# An antibody Fv against a Flavobacterium YdeI/OmpD-associated protein

The starting design is an antibody Fv set against a helical surface of a YdeI/OmpD-associated family protein from Flavobacterium, possibly a single domain of it. Nothing here is measured in a lab: every structure and every effect on binding is a computed prediction.

Target sequence: MIHLAPDESTYGMPISEEFQEVLASDPEGSDWFHQLTPGKQRSLLHVINKIKSSQLKIQRSFVILEHLKRQQGKLDYQILNQDIKAFNEKMSL

Starting design: VH: EVKLVESGPELKKPGETVKISCKASGFTSTGKNINWVKQAPGKGLKWMGWINTKTGKPTYADDFKGRFAFSLETSASTAYLQINNLKNEDTATYFCARSLPRLPHLDYWGQGTTLTVSS VL: DIVMTQAPATLSVTPGDRVSLSCRASQSVDSFLYWYQQKSHESPRLLLKYVVFRASGIPSRFSGSGSGSDFTLTINSVEPEDVGMYYCQNGDQDSITFGGGTKLEIK

Structure prediction before any mutation:
């Protein structure tokens, strides 16, 4: 049910509760996310929305916002995939 | 700017009641948890529970099911901790702190309210 | 109930030292692990969220690692202002639990 999320009208698609809370916890990351074009915002929302696990949605949301902060708002999926891999390696320690 | 401001220090005797306030500003109160954390002198942090600011529903840690009550005054953006039938072991600093329902980290803390219970 | 055990209880160091503080959970807590600093006579402040992410304004000398039930806070080069208590914390939608704390002091 794509159009029943609380913030559906803002982005043109649902935003998960997990990502809303991560945004609320990270004002700097939120500012970078909201400076993205609407298409890039929806692309990231889709990445999160397709995840089934609430825990993994939270993890991915943190990684996404850290990526945007490190890249100064430039969304780059190759680097984002590297950031996801680096996060997973840190957690194995 | 998010800020939590607690009421001032309290000096009480055993058997009395105290009500500590935590006023929030700089964020919407809805959909947050206001946590209460006890720190006895020289001791660590002990979570007492939280109150959900949307529903008003309190959740208490096992050791705090009884003499302790959390409440809200939403018109004043204020959460309350009430301790009934005070005991000497209630002597502590009490912090309020904010979390989000799915993110249980405590990102904003009040300055703490010192309670002394002595005969 | 989850028990969070921190070690050592006290850590005495020289400025510039690299130090590690241990936090062990009695069962897996996945990645719901947080770290706090509390200086004398102050409120705790959030250092690290979700094991590895520094809270706003936290210097890069603080880092976290670990998974499951064993976690570490590392201070790469201790500074005098780092003295204080350090607490780990686990939590979910139902409860929050703190560790017993580690005191960091300068020799």
């Amino acid at each position: 049910m794509i159009h029943l999320a609380p913030d559906e009208s803002t982005y043109g698609m649902p935003i998960s509760e997990e990502f809303q809370e991560v945004l609320a916890s990270d004002p700097e990351g939120s500012d970078w996310f909201h400076q993205l074009t609407p298409g890039k915002q929806r692309s990231l929302l889709h990445v999160i929305n397709k995840i089934k696990s609430s825990q993994l949605k939270i993890q991915r949301s943190f990684v996404i916002l850290e990526h945007l902060k490190r890249q100064q708002g430039k969304l780059d999926y190759q680097i984002l995939n590297q950031d996801i891999k680096a996060f997973n390696e840190k957690m194995s320690l | 700017e998010v800020k939590l401001v607690e009421s001032g220090p309290e000096l009480k005797k055993p058997g009395e009641t105290v009500k500590i306030s935590c006023k929030a500003s700089g964020f919407t109160s809805t959909g947050k948890n206001i946590n209460w954390v006890k720190q006895a002198p020289g001791k660590g942090l002990k979570w007492m529970g939280w109150i959900n600011t949307k529903t008003g529903k309190p959740t208490y840690a096992d050791d705090f099911k009884g003499r302790f009550a959390f409440s809200l005054e939403t018109s004043a953006s204020t959460a309350y901790l009430q301790i009934n039938n005070l005991k000497n072991e209630d002597t502590a600093t009490y912090f309020c702190a904010r979390s989000l329902p799915r993110l249980p980290h405590l990102d904003y803390w009040g300055q703490g309210t010192t309670l002394t219970v002595s005969s | 109930d989850i028990v969070m055990t921190q070690a050592p209880a006290t850590l005495s160091v020289t400025p510039g030292d690299r130090v590690s503080l241990s936090c062990r959970a009695s069962q897996s807590v996945d990645s719901f692990l947080y770290w706090y600093q509390q200086k004398s006579h102050e409120s705790p402040r959030l250092l690290l969220k979700y094991v590895v992410f520094r809270a706003s304004g936290i210097p890069s000398r603080f880092s976290g690692s670990g998974s499951g039930s064993d976690f570490t806070l590392t201070i790469n080069s201790v500074e005098p202002e780092d003295v204080g208590m350090y607490y780990c914390q686990n939590g979910d939608q139902d409860s929050i639990t703190f560790g017993g704390g580690t005191k960091l002091e300068i020799k």

Residues are numbered sequentially along each chain, not by an antibody numbering scheme.

Heavy-chain CDR-H3 lies along the target helix running through E17 to S25. There, heavy-chain L100 rests on E21, A24 and S25, R102 forms a salt bridge with E17, and L103 reaches between V22 and the I58 and F62 of a neighbouring helix.

The light chain covers that neighbouring helix and the target's C-terminal stretch. Its CDR-L1 meets target Q55 and I58, while CDR-L2 spreads across a largely nonpolar patch that includes F62, F87 and M91. Light-chain framework residues K49 and S67 hydrogen-bond to the backbone of target S25 and M91, respectively.

Each variant is compared with the working design, the best one so far, which at first is the starting design.

## Light-chain V52N

V52N is predicted to weaken binding and is not kept. The CDR-L2 valine lies against target F87 and K90, whereas asparagine leaves F87 and only grazes K90. A polar amide is probably a poor partner for the phenyl ring.

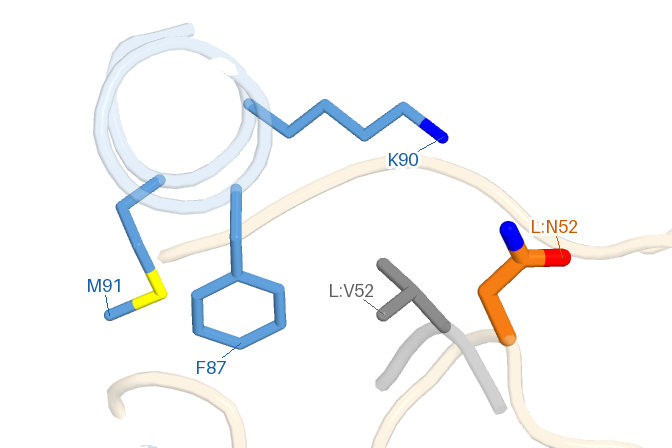
Light-chain V52N beside target F87, K90 and M91, with the old side chain in gray, the new one in orange and target residues in blue. Here and below, any dashes link polar atoms that lie close in one sampled model; some don't hold up in repeat predictions, and the text doesn't count them.

## Light-chain F53M

Predicted binding weakens with F53M, so phenylalanine stays. This CDR-L2 ring contacts target F62, V63, E66 and F87, and methionine keeps all but V63. Although still nonpolar, a flexible chain may fill the space by the target's aromatic residues less well than a flat ring.

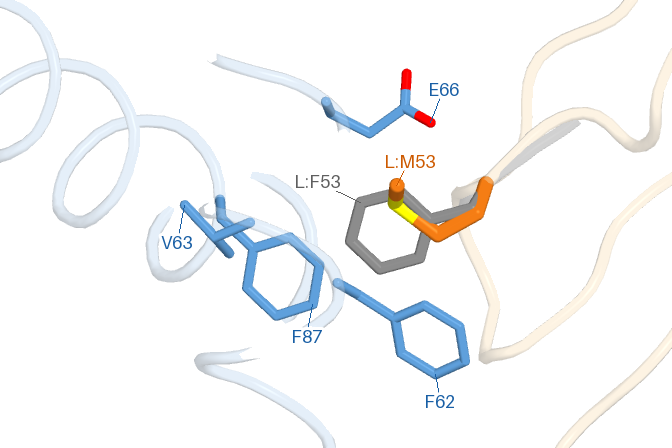
Light-chain F53M with target F62, V63, E66 and F87.

## Light-chain V52W

V52W is predicted to leave binding about the same and is not adopted. Tryptophan retains target F87 and trades K90 for M91. Elsewhere, light-chain K49 gains a hydrogen bond to target S25, but V51 loses its packing on target M91, S67 its hydrogen bond to that residue, and F32 its contact with target I58. The large ring seems to fit, with gains and losses roughly cancelling.

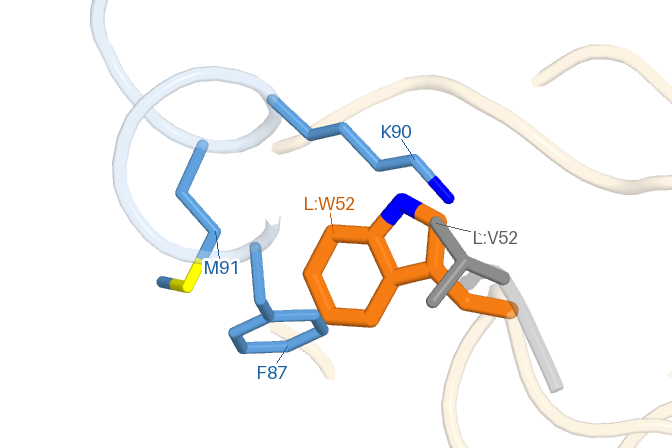
Light-chain V52W with target F87, K90 and M91.

## Heavy-chain L100N

L100N is predicted to diminish binding, and leucine remains. Where leucine spans target E21, A24 and S25, asparagine holds only E21. Light-chain Y50 also loses its hydrogen bond to target Q59. This face of the helix appears to prefer a nonpolar cover.

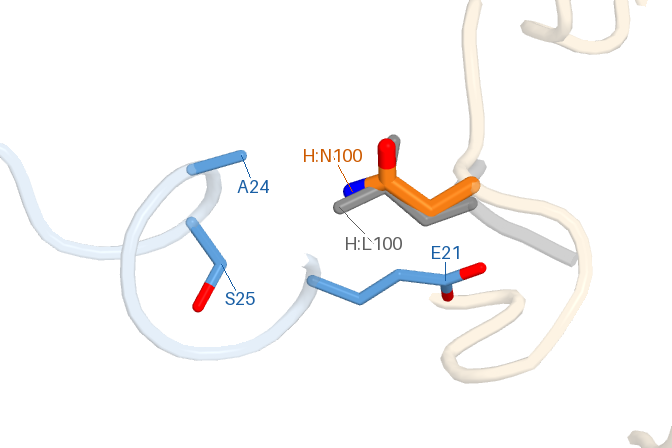
Heavy-chain L100N with target E21, A24 and S25.

## Light-chain V52I

With V52I, predicted binding is essentially unchanged, and valine stays. Isoleucine preserves the contacts with target F87 and K90 and extends to M91. Alongside the asparagine and tryptophan results, this suggests that nonpolar character matters more here than size.

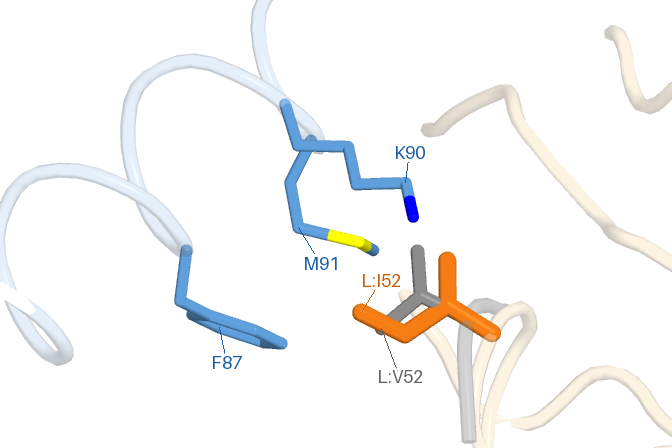
Light-chain V52I with target F87, K90 and M91.

## Heavy-chain L103R

L103R is predicted to weaken binding severely and is dropped. Leucine nestles among target E21, V22, I58 and F62 and makes a backbone hydrogen bond to E21. The arginine variant has no reliable docked arrangement, so its contacts cannot be read. A long, charged side chain probably cannot settle into this mostly hydrophobic space, despite the glutamates nearby.

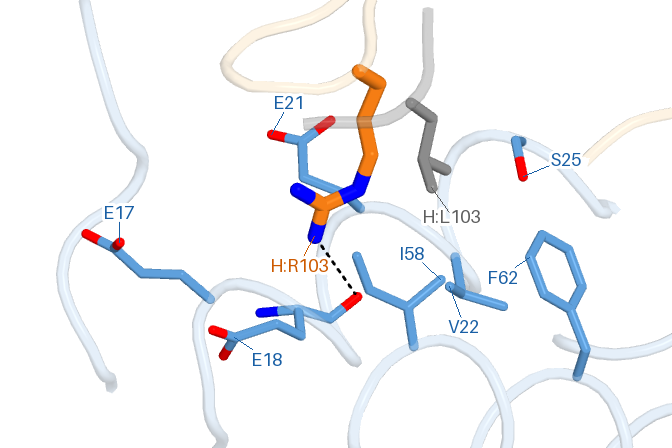
Heavy-chain L103R with target E17, E18, E21, V22, S25, I58 and F62.

## Light-chain F32K

F32K is predicted to strengthen binding and enters the working design. In CDR-L1, phenylalanine contacts target Q55 and I58, while lysine keeps only Q55. Light-chain D30 also leaves target Q55, and light-chain Y50 and S67 lose their hydrogen bonds to target Q59 and M91. These losses do not explain the gain, though lysine may be more comfortable than a phenyl ring beside a polar glutamine.

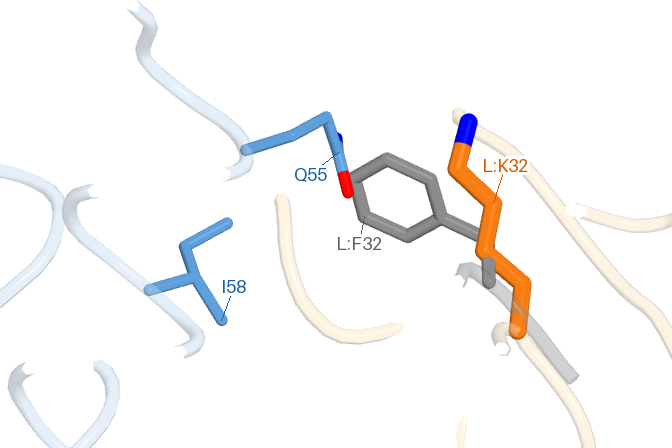
Light-chain F32K with target Q55 and I58.

## Heavy-chain R102F

R102F makes little predicted difference to binding and is not carried forward. In the working design, arginine now forms salt bridges with target E17, E18 and E21. Phenylalanine gives these up, but still lies against the same glutamates, keeps the backbone hydrogen bond to E21 and reaches I58. Heavy-chain L103 gains a backbone hydrogen bond to target E21, while light-chain Y50 loses its hydrogen bond to target Q55. Packing can apparently stand in for charge pairing here.

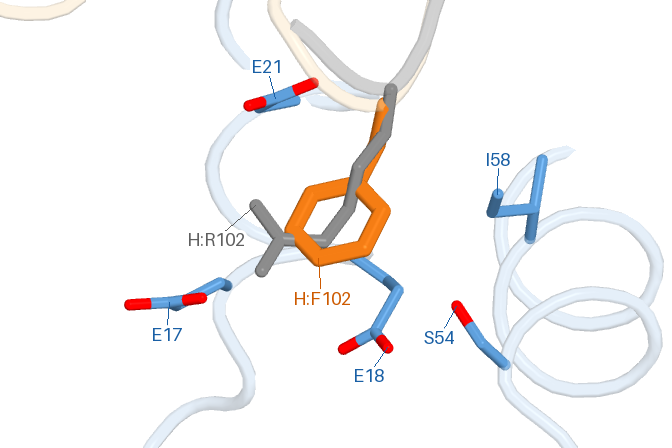
Heavy-chain R102F with target E17, E18, E21, S54 and I58.

## Heavy-chain R102D

Predicted binding falls sharply with R102D, so arginine is retained. Aspartate keeps the backbone hydrogen bond to target E21, but packs only on that residue and brings a negative charge close to both E17 and E21. Light-chain S67 regains its hydrogen bond to target M91. Since neutral phenylalanine is tolerated, repulsion and reduced packing are likelier causes than the missing salt bridges alone.

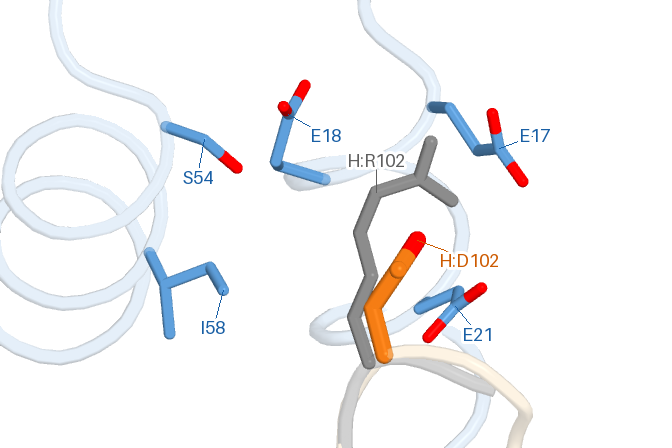
Heavy-chain R102D with target E17, E18, E21, S54 and I58.

## Heavy-chain L100P

L100P is predicted to diminish binding greatly and is set aside. Leucine at this stage rests on target E21, whereas proline only brushes E21 and S25.

Contacts shift around it. Heavy-chain P101 meets target E21, and R102 hydrogen-bonds to target S54 but leaves E18. Heavy-chain L103 loses target F62, and light-chain K49 loses its hydrogen bond to target S25, while S67 recovers its bond to target M91. Proline's constrained backbone, directly before another proline, may distort CDR-H3.

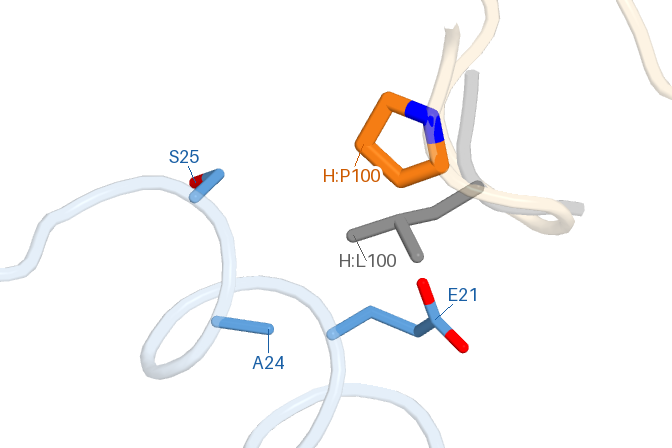
Heavy-chain L100P with target E21, A24 and S25.

## Heavy-chain H105R

A large weakening of binding is predicted for H105R, which is not kept. The CDR-H3 histidine makes only glancing contact with target S25 and F62, and with arginine the complex cannot be placed with confidence. One possible reason is that a bulky positive charge is hard to accommodate beside target F62, which light-chain K49 already contacts in the starting design.

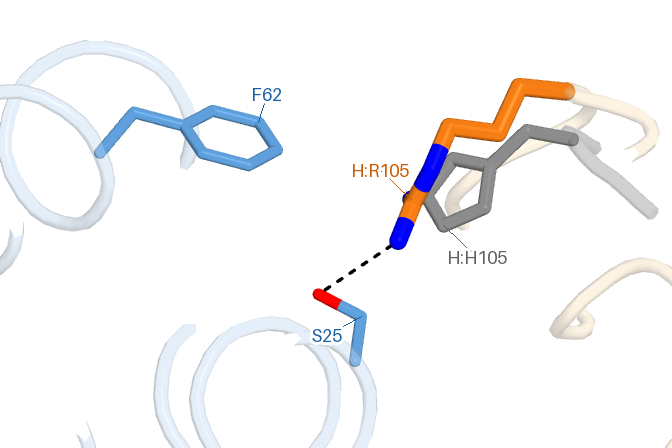
Heavy-chain H105R with target S25 and F62.

## Light-chain S31I

S31I is predicted to boost binding and joins F32K in the working design. The CDR-L1 serine scarcely reaches target Q59 and M91, while isoleucine packs against both and against F87. Light-chain S67 regains its hydrogen bond to the target M91 backbone, although Y50 loses its hydrogen bond to target Q55 and its packing on Q59. The branched side chain likely fills a gap at the edge of the nonpolar patch.

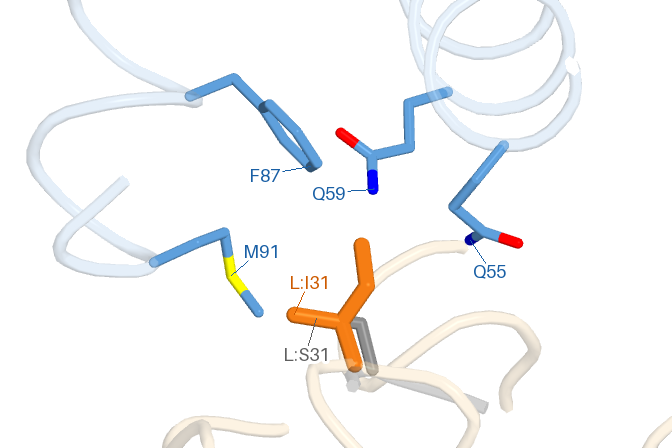
Light-chain S31I with target Q55, Q59, F87 and M91.

## Light-chain I31T

Relative to the new working design, I31T is predicted to weaken binding, so isoleucine stays. Threonine hydrogen-bonds to target Q55 and Q59 and still contacts M91, but no longer packs on Q59 or F87. With serine also behind isoleucine, nonpolar bulk seems worth more here than hydrogen bonds to glutamines that water could satisfy equally well.

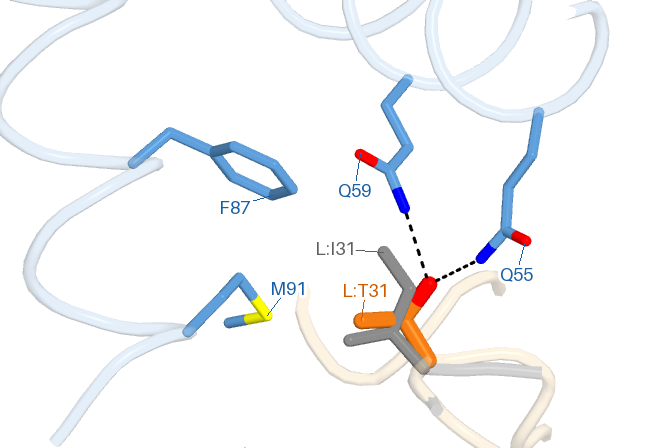
Light-chain I31T with target Q55, Q59, F87 and M91.

## Heavy-chain R102K

R102K leaves predicted binding about level and is not adopted. Lysine lies along the same target glutamates as arginine, keeping the salt bridges to E17 and E18 and the backbone hydrogen bond to E21. The salt bridge to E21 goes, while heavy-chain L103 gains a backbone hydrogen bond to that target residue. Either long, basic side chain appears to suit this acidic patch.

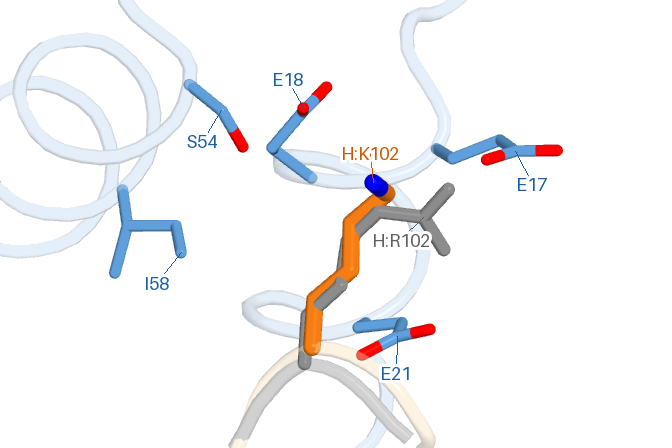
Heavy-chain R102K with target E17, E18, E21, S54 and I58.

## Light-chain F53S

F53S is predicted to weaken binding markedly and is discarded. In the working design, phenylalanine contacts target F62, E66 and F87, while serine retains only a faint touch on E66. Removing the ring probably leaves the target's aromatic surface poorly covered.

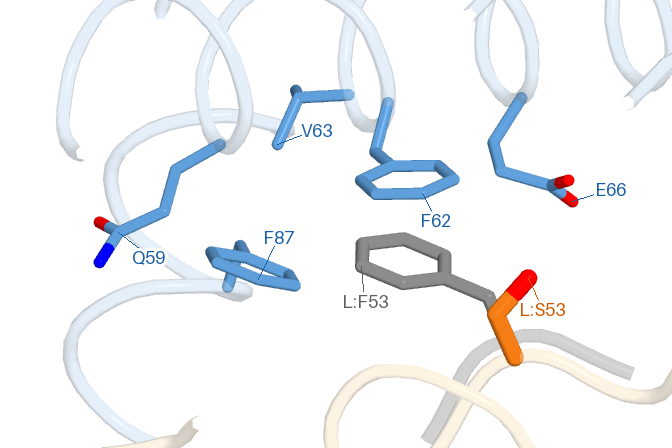
Light-chain F53S with target Q59, F62, V63, E66 and F87.

## Light-chain F53Y

With F53Y, predicted binding is greatly diminished, and phenylalanine again stays. Tyrosine contacts the same target residues, F62, E66 and F87. Light-chain V52 loses target F87, and heavy-chain L100 gains target A24. Such modest shifts do not account for the size of the drop. The added hydroxyl may be crowded, or buried without a good partner.

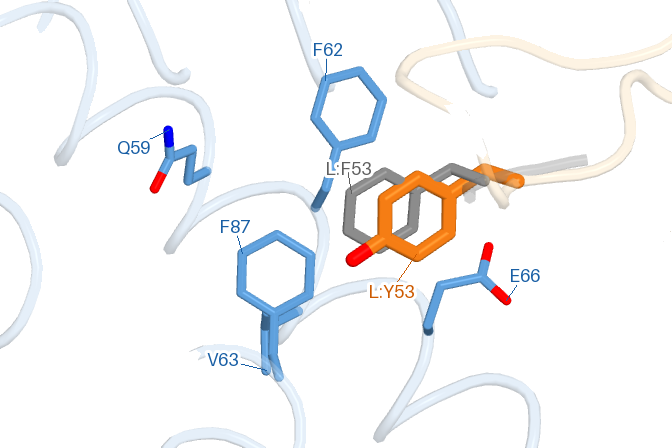
Light-chain F53Y with target Q59, F62, V63, E66 and F87.

## Heavy-chain H105F

H105F is predicted to strengthen binding and is carried forward with the light-chain mutations. Phenylalanine turns histidine's marginal contact with target S25 and F62 into real packing, and heavy-chain L100 picks up target A24. Given the arginine result, this position seems to favor an uncharged, nonpolar ring against F62.

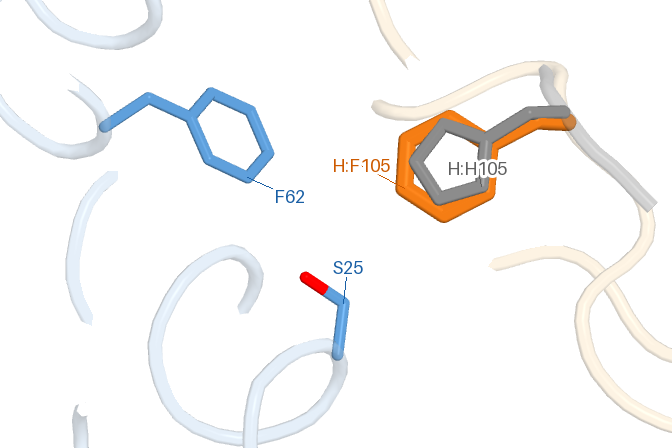
Heavy-chain H105F with target S25 and F62.

## Heavy-chain L100F

No appreciable change in binding is predicted for L100F, so leucine remains. Both side chains cover target E21, A24 and S25. Taken with asparagine and proline, this suggests that the position needs a sizeable nonpolar side chain and an unconstrained backbone, but gains nothing from aromaticity.

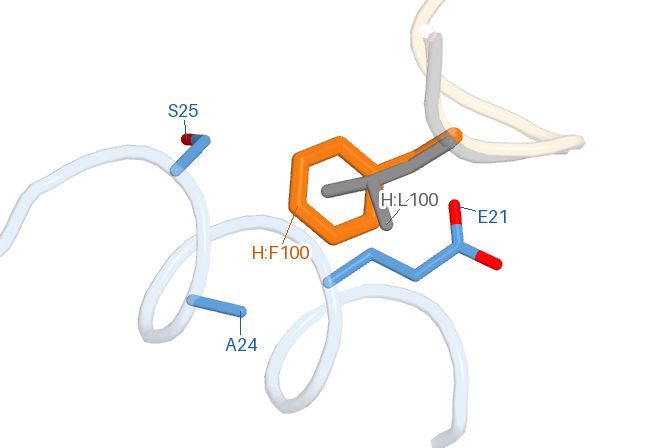
Heavy-chain L100F with target E21, A24 and S25.

## The final design

The best design overall combines light-chain S31I + F32K with heavy-chain H105F. It is predicted to bind far more strongly than the starting design, and its interface is modelled with confidence.

Final design: VH: EVKLVESGPELKKPGETVKISCKASGFTSTGKNINWVKQAPGKGLKWMGWINTKTGKPTYADDFKGRFAFSLETSASTAYLQINNLKNEDTATYFCARSLPRLPFLDYWGQGTTLTVSS VL: DIVMTQAPATLSVTPGDRVSLSCRASQSVDIKLYWYQQKSHESPRLLLKYVVFRASGIPSRFSGSGSGSDFTLTINSVEPEDVGMYYCQNGDQDSITFGGGTKLEIK

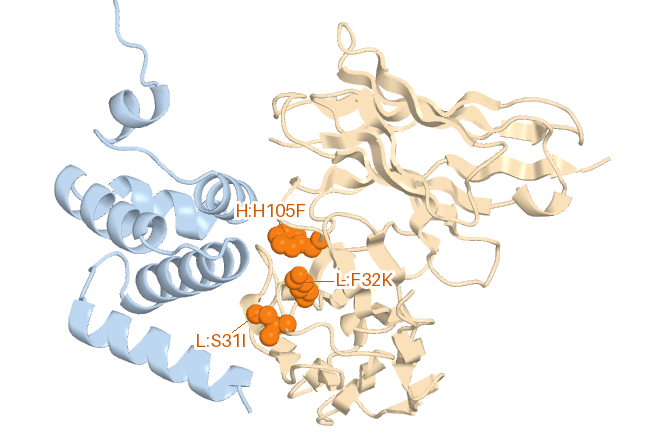
The whole final complex, with the target in pale blue, the binder in pale orange and the side chains that differ from the start as orange spheres.

## What this target wants from a binder

The predictions favor nonpolar coverage of the surface formed by target V22, I58, F62, F87 and M91. On the heavy chain, that means leucine at 103 and phenylalanine at 105, with leucine or phenylalanine at 100 covering the adjacent helix face. On the light chain, it means phenylalanine at 53, isoleucine at 31, and valine, isoleucine or tryptophan at 52. Light-chain 53 is particularly selective, since even tyrosine carries a large predicted cost.

At the acidic patch of target E17, E18 and E21, heavy-chain 102 does about equally well in the predictions with arginine, lysine or phenylalanine, all of which lie along the glutamates and keep the backbone hydrogen bond to E21. Lysine is favored over phenylalanine at light-chain 32, for reasons the contacts leave unclear. Light-chain K49, Y50, V51 and S67 also contribute to the final interface, but no variant tests them.

The predictions argue against aspartate at heavy-chain 102, arginine at heavy-chain 103 or 105, and proline at heavy-chain 100. They also disfavor small polar side chains at heavy-chain 100 and light-chain 31, 52 and 53, even where, as with threonine at 31, the exchange brings new hydrogen bonds.